A glutamate on a helix of an ASCH domain-containing protein sits beside a hydrophobic patch, offering a binder both a charge to pair with and a carbon stem to lean on. Which side chains suit such a site?

The target: MLLSFKADVFERVKSGEKIYEHRRVFPDESVKAYLYISTPVKAIVGIMRLDNRVQIESWKKKYSYDEATLSRIDNYLSKHTVAMEITEFQMTNAIPLEKLRNDLPGFVVPQMYYYIENTELLKYLEKNLDPVGEPIKHSFDNIPPELICTH

The starting nanobody: DVQLVESGGGLVQPGGSLRLSCAASGFSFRNYLLGWFRQAPGKEREFIGAIFRSDNFPFYAVSVKGRFTISRDNSKNTLYLQMNSLRPEDTAVYYCAAIGFDEDIGEEYTYWGQGTLVTVSS

Predicted complex (target, then binder):
């Protein structure tokens, strides 16, 4: 999968403020997502693991004691139904959009995401992306309400 | 109110080194994703690399990996770009950028410097 984030959203993944990716539809399976960061960065910069799909509605019961969290859940339910755990994030070297277009004629910037299995793009990314530093991993035990539907 | 000022550009021989600085005023670098960009004649502005608020992991474009190093000094509100093993294709106007988020309107914004020219030629 190739997935697009804004730079601010990407900062929150890196800081641990964003541990869930929220979607209207998402497969209930483990997914390897390559990250494209939108303007002004315009580059592929890393790889994340999305897993353990959760129904956002189920959080209304779990966090029923916190009115602020219930309000955020209701706001998120207007556009989303499921959340994916961001179990791992790995920084890589960056591949800028200009290089992507030069090396892969017909490269399309993802508006949200698209699948890349069995594509030249996937082969290119596997060849040209190298990990930088240690991966960031998250635990999903006892998630505080402040992390629910905030990012 | 917010200003970014790049300095340290100039003429350098192929294989040489140059260090760019970006001084910020009117805000603290601590709260921003900080990046370096360049624009060669006739090309789009190209991302070079960035460093997070926490500065744990700088990341670099493939074209500059291993040659360029980004660092920050939060006490001086200054971003640095160390460029080694310079090539003619590194000739460009170099821009620093601070990427922030407006909590009140939920929108991302970017402050740009005016740029500093780097010419790599004999």

Numbering is sequential along each chain, with no antibody scheme. Every structure and effect here is computed, not measured.

That glutamate is target E11. The binder's CDR2 covers it and the patch of target F10, V45 and M91. CDR3 reaches target A7 and D8, while the framework lies against target P40, V41 and A94. Each candidate is compared with the working design, the best so far.

Problem: What does E108W do in the binder's CDR3?

Solution: The swap is predicted to be neutral and is not kept. Glutamate hydrogen-bonds to the backbone of target A7 and D8, whereas tryptophan rests against target K6 and D8. New packing may offset the lost bonds.

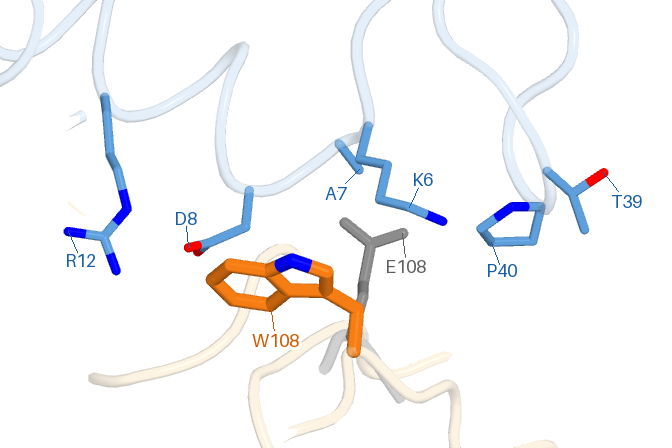
E108W near target K6, A7 and D8, with the old side chain gray, the new one orange and target residues blue. These views use one predicted model apiece and draw its polar contacts as dashes; only those that persist from model to model count as bonds in the text.

Problem: And F101L, in the same loop?

Solution: A large predicted loss. The phenylalanine lies against target D8, and with leucine the binder cannot be placed reliably. Perhaps the broad ring gives cover that leucine cannot.

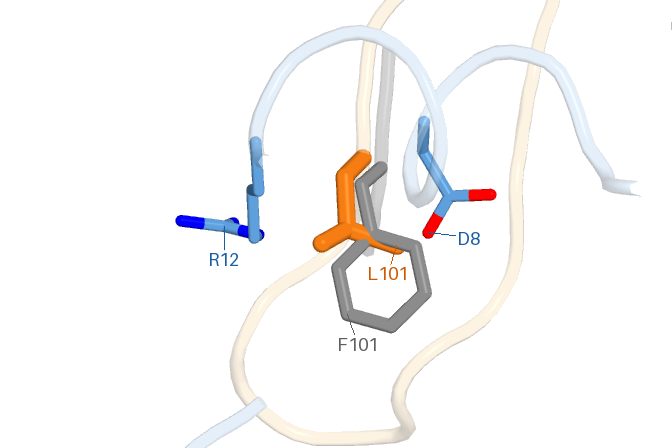
F101L beside target D8 and R12.

Problem: How does F59I fare in CDR2?

Solution: This candidate is expected to be a far stronger binder and becomes the working design. Isoleucine keeps target V45 and M91 but leaves F10, while binder R53 gains a salt bridge to target D8 and a backbone hydrogen bond and packing with E11. The loop may settle differently, since the contacts at position 59 alone do not explain the gain.

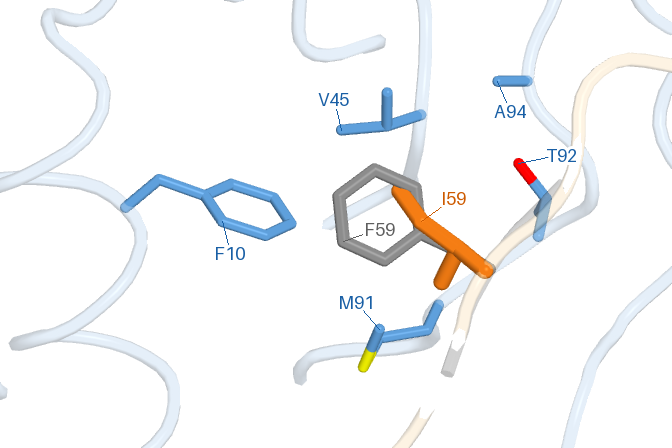
F59I among target F10, V45 and M91.

Problem: What follows from F52A+S54N+I99Y?

Solution: The combination is predicted to be strongly deleterious, and its binding geometry is uncertain. Beforehand, binder F52 touches target F10, E11, K14 and M91, binder S54 hydrogen-bonds to target E11, and binder I99 meets target A7 and P40. No single swap can take the blame.

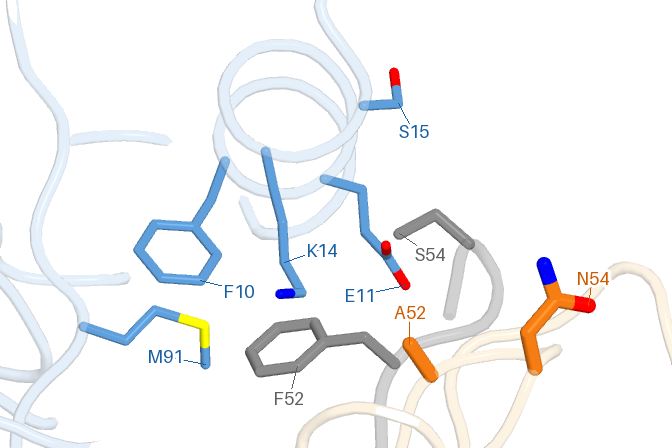
F52A+S54N, overlaid on the earlier pose, near target F10, E11 and K14.

Problem: What about F52L alone?

Solution: A far weaker binder is expected, with no dependable placement. Leucine is still hydrophobic, so the space between target F10, E11, K14 and M91 seems to need phenylalanine's size or flat shape.

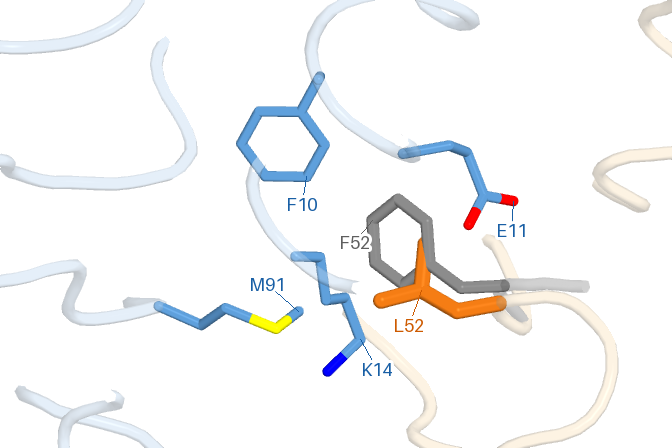
F52L, overlaid on the earlier pose, among target F10, E11, K14 and M91.

Problem: Where does L33F+F52A+I59F lead?

Solution: To a large predicted loss and an unresolved complex. Rings replace binder L33, by target E11, and binder I59, by target V45 and M91, while position 52 loses its ring. F52L makes that removal a suspect, though it is not isolated here.

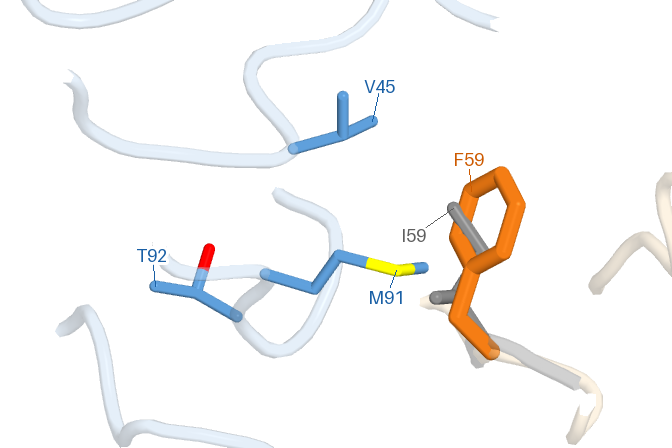
I59F, overlaid on the earlier pose, by target V45 and M91.

Problem: How does CDR1 respond to L33Q?

Solution: The swap is predicted to be highly deleterious. Leucine leans on target E11, but glutamine yields no trustworthy arrangement. A polar amide probably suits this spot less than a nonpolar group, despite the charged neighbour.

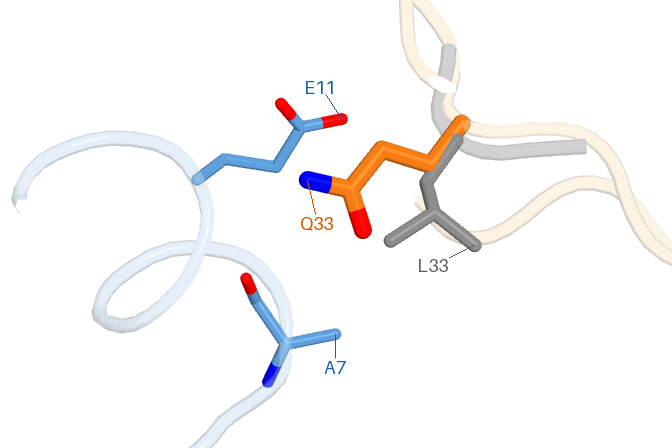
L33Q, overlaid on the earlier pose, near target A7 and E11.

Problem: What do we expect of F52Y+F101Y+E103D?

Solution: The predicted loss is large, and the docking uncertain. Hydroxyls join the rings facing target F10 and D8, and the acid paired with target R12 shortens. Crowding or lost reach could each be responsible.

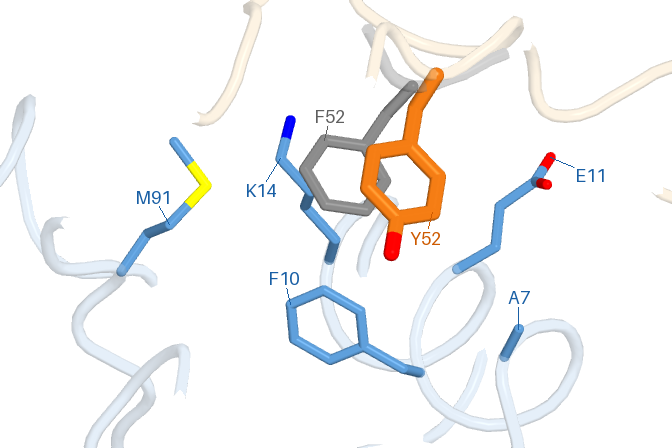
F52Y among target F10, E11, K14 and M91.

Problem: What happens with R53K in CDR2?

Solution: It is predicted to be neutral, so arginine stays. Lysine keeps the backbone hydrogen bond and packing with target E11 but loses the salt bridges to D8 and E11. It also escapes the like charge of target R12, which may compensate.

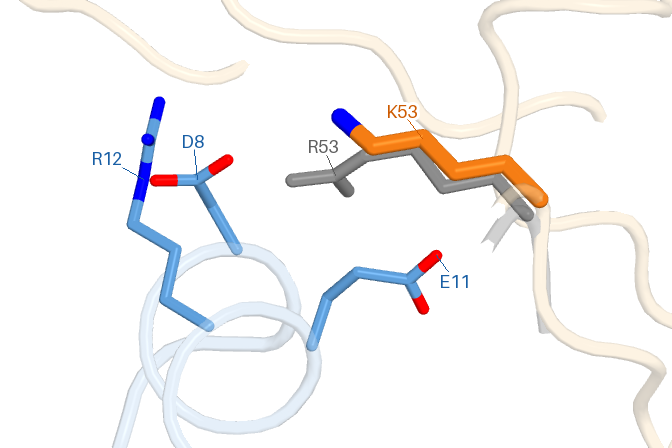
R53K beside target D8, E11 and R12.

Problem: How does F29I+L33F+I59F compare?

Solution: It is predicted to be beneficial and becomes the working design. Binder position 33 trades target E11 for A7 and F10, and the restored binder F59 adds target F10 to V45 and M91. Binder F57 also gains target K14, while position 29 has no steady contact before or after. Rings gathering around target F10 may explain the gain, but no swap earns sole credit.

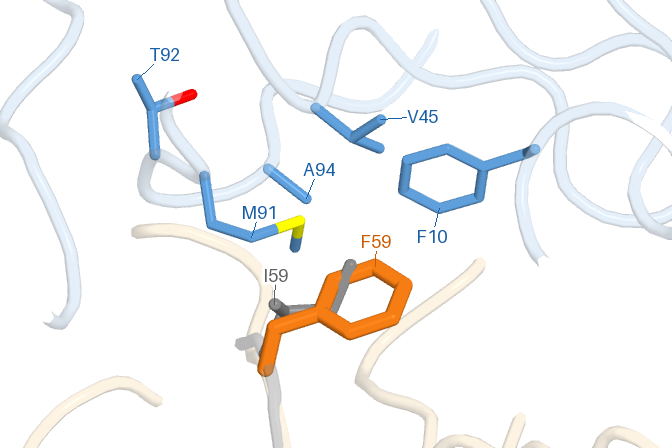
I59F among target F10, V45 and M91.

Problem: What comes of F52L+R53N+S54D, three neighbours in CDR2?

Solution: This candidate is expected to be a much weaker binder, and no convincing complex emerges. All three original residues contact target E11. Besides repeating F52L, the swaps remove a positive charge and put an acid near that glutamate, plausibly repelling it.

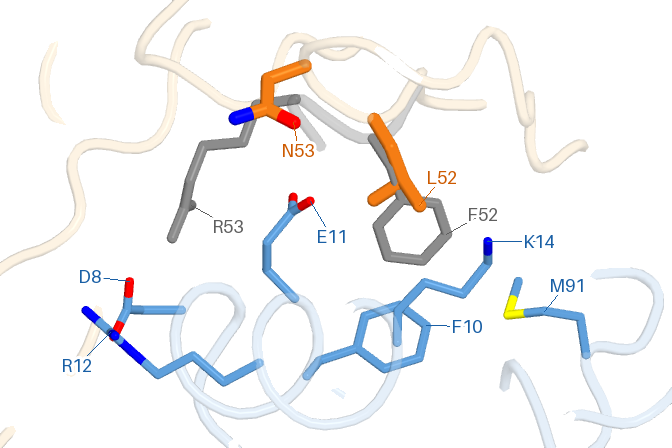
F52L+R53N, overlaid on the earlier pose, near target D8, F10 and E11.

Problem: And F57Y, further along that loop?

Solution: Little change is predicted, and phenylalanine remains. Its ring lies against target K14, M91, V132 and G133, whereas tyrosine only grazes K14, V132 and G133. Snug packing here appears dispensable.

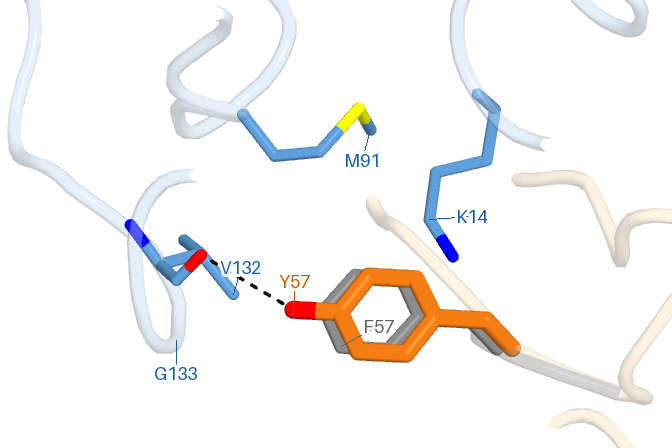
F57Y by target K14, M91, V132 and G133.

Problem: What is the effect of R53H+F59A+E108D?

Solution: A large predicted loss, leaving the binder's position unclear. Histidine is a poorer charge partner for target D8 and E11, alanine offers little to target F10, V45 and M91, and aspartate has less reach toward the backbone of target A7 and D8. Any of these might contribute.

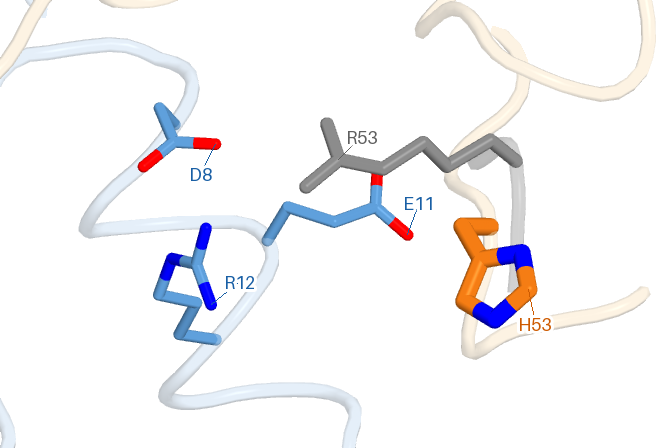
R53H, overlaid on the earlier pose, beside target D8, E11 and R12.

Problem: How does I99V play out in CDR3?

Solution: The swap is predicted to be neutral and is left behind. The shorter valine holds target P40 but releases A7, suggesting that this contact with A7 matters little.

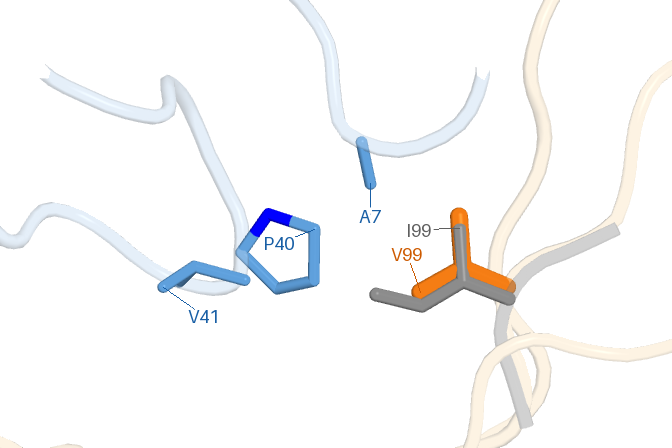
I99V near target A7, P40 and V41.

Problem: What about F33G+F57E+T110M?

Solution: Together they are predicted to be severely deleterious, with no reliable fit. The ring against target A7 and F10 disappears, the ring by target M91 and V132 becomes an acid, and a threonine skimming target P40 grows. Lost hydrophobic cover is a likely cause.

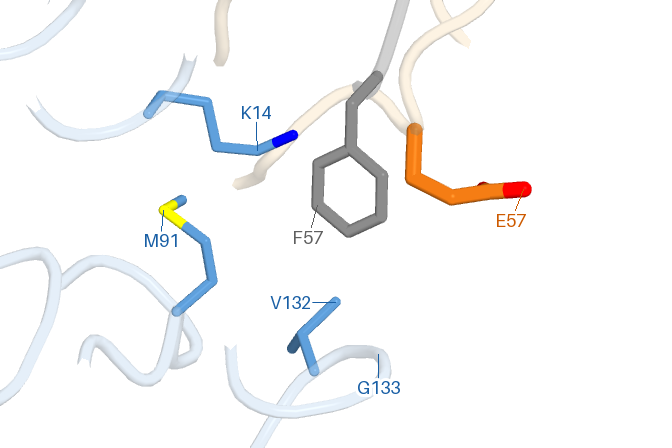
F57E, overlaid on the earlier pose, by target K14, M91 and V132.

Problem: What does F52I do?

Solution: A far weaker binder is expected. Position 52 leaves target F10, E11, K14 and M91 for Y113, Y114 and Y115, and target E11 loses its salt bridge to binder R53 and its hydrogen bonds to binder S54. Like leucine, isoleucine seems unable to stand in for the ring.

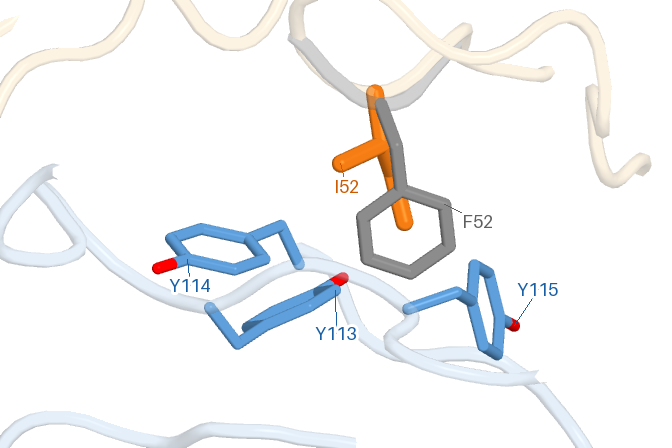
F52I near target Y113, Y114 and Y115, with the old binder overlaid on the new pose.

Problem: How does S54M+F57E+T110I fare?

Solution: It brings a large predicted loss. Methionine only brushes target E11 and S15, without serine's hydrogen bonds, and glutamate keeps just a faint touch on target K14. Isoleucine settles against target P40, but binder F33 loses target F10. The losses presumably outweigh the added packing, though their shares are unknown.

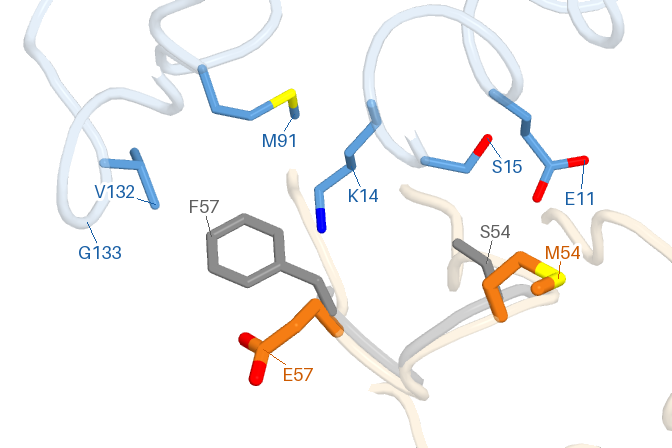
S54M+F57E near target E11, K14, S15 and M91.

The best design overall is the F29I+L33F+I59F candidate: DVQLVESGGGLVQPGGSLRLSCAASGFSIRNYFLGWFRQAPGKEREFIGAIFRSDNFPFYAVSVKGRFTISRDNSKNTLYLQMNSLRPEDTAVYYCAAIGFDEDIGEEYTYWGQGTLVTVSS

Because position 59 returns to phenylalanine, it differs from the start only by F29I+L33F, yet it is expected to be a far stronger binder.

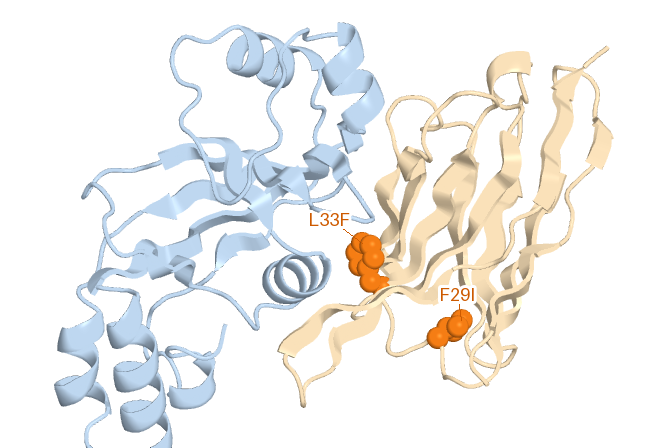
The final complex, with the target pale blue, the binder pale orange and the side chains of F29I+L33F as orange spheres.

So what does this target want? The predictions favor hydrophobic cover around target F10 and M91, above all phenylalanine at binder position 52. They favor a nonpolar residue at binder 33, with phenylalanine alongside I29 in the best design, and a substantial hydrophobe at 59, where the choice between isoleucine and phenylalanine may depend on its neighbours. At binder 101, phenylalanine is preferred to leucine.

Around target E11, the favored design keeps a positive residue at binder 53 and a hydrogen-bonding serine at 54, although that serine is never swapped alone. Binder F37, F47 and W112 cover the target's P40 and V41 loop, but remain untested. There is room for K53, Y57, V99 or W108 in the binder, each taken singly.

The predictions argue against aliphatic residues at binder 52 and glutamine at 33. Less certainly, because the evidence comes from combined swaps, they also discourage acids at 54 or 57 and tiny residues at 33 or 59.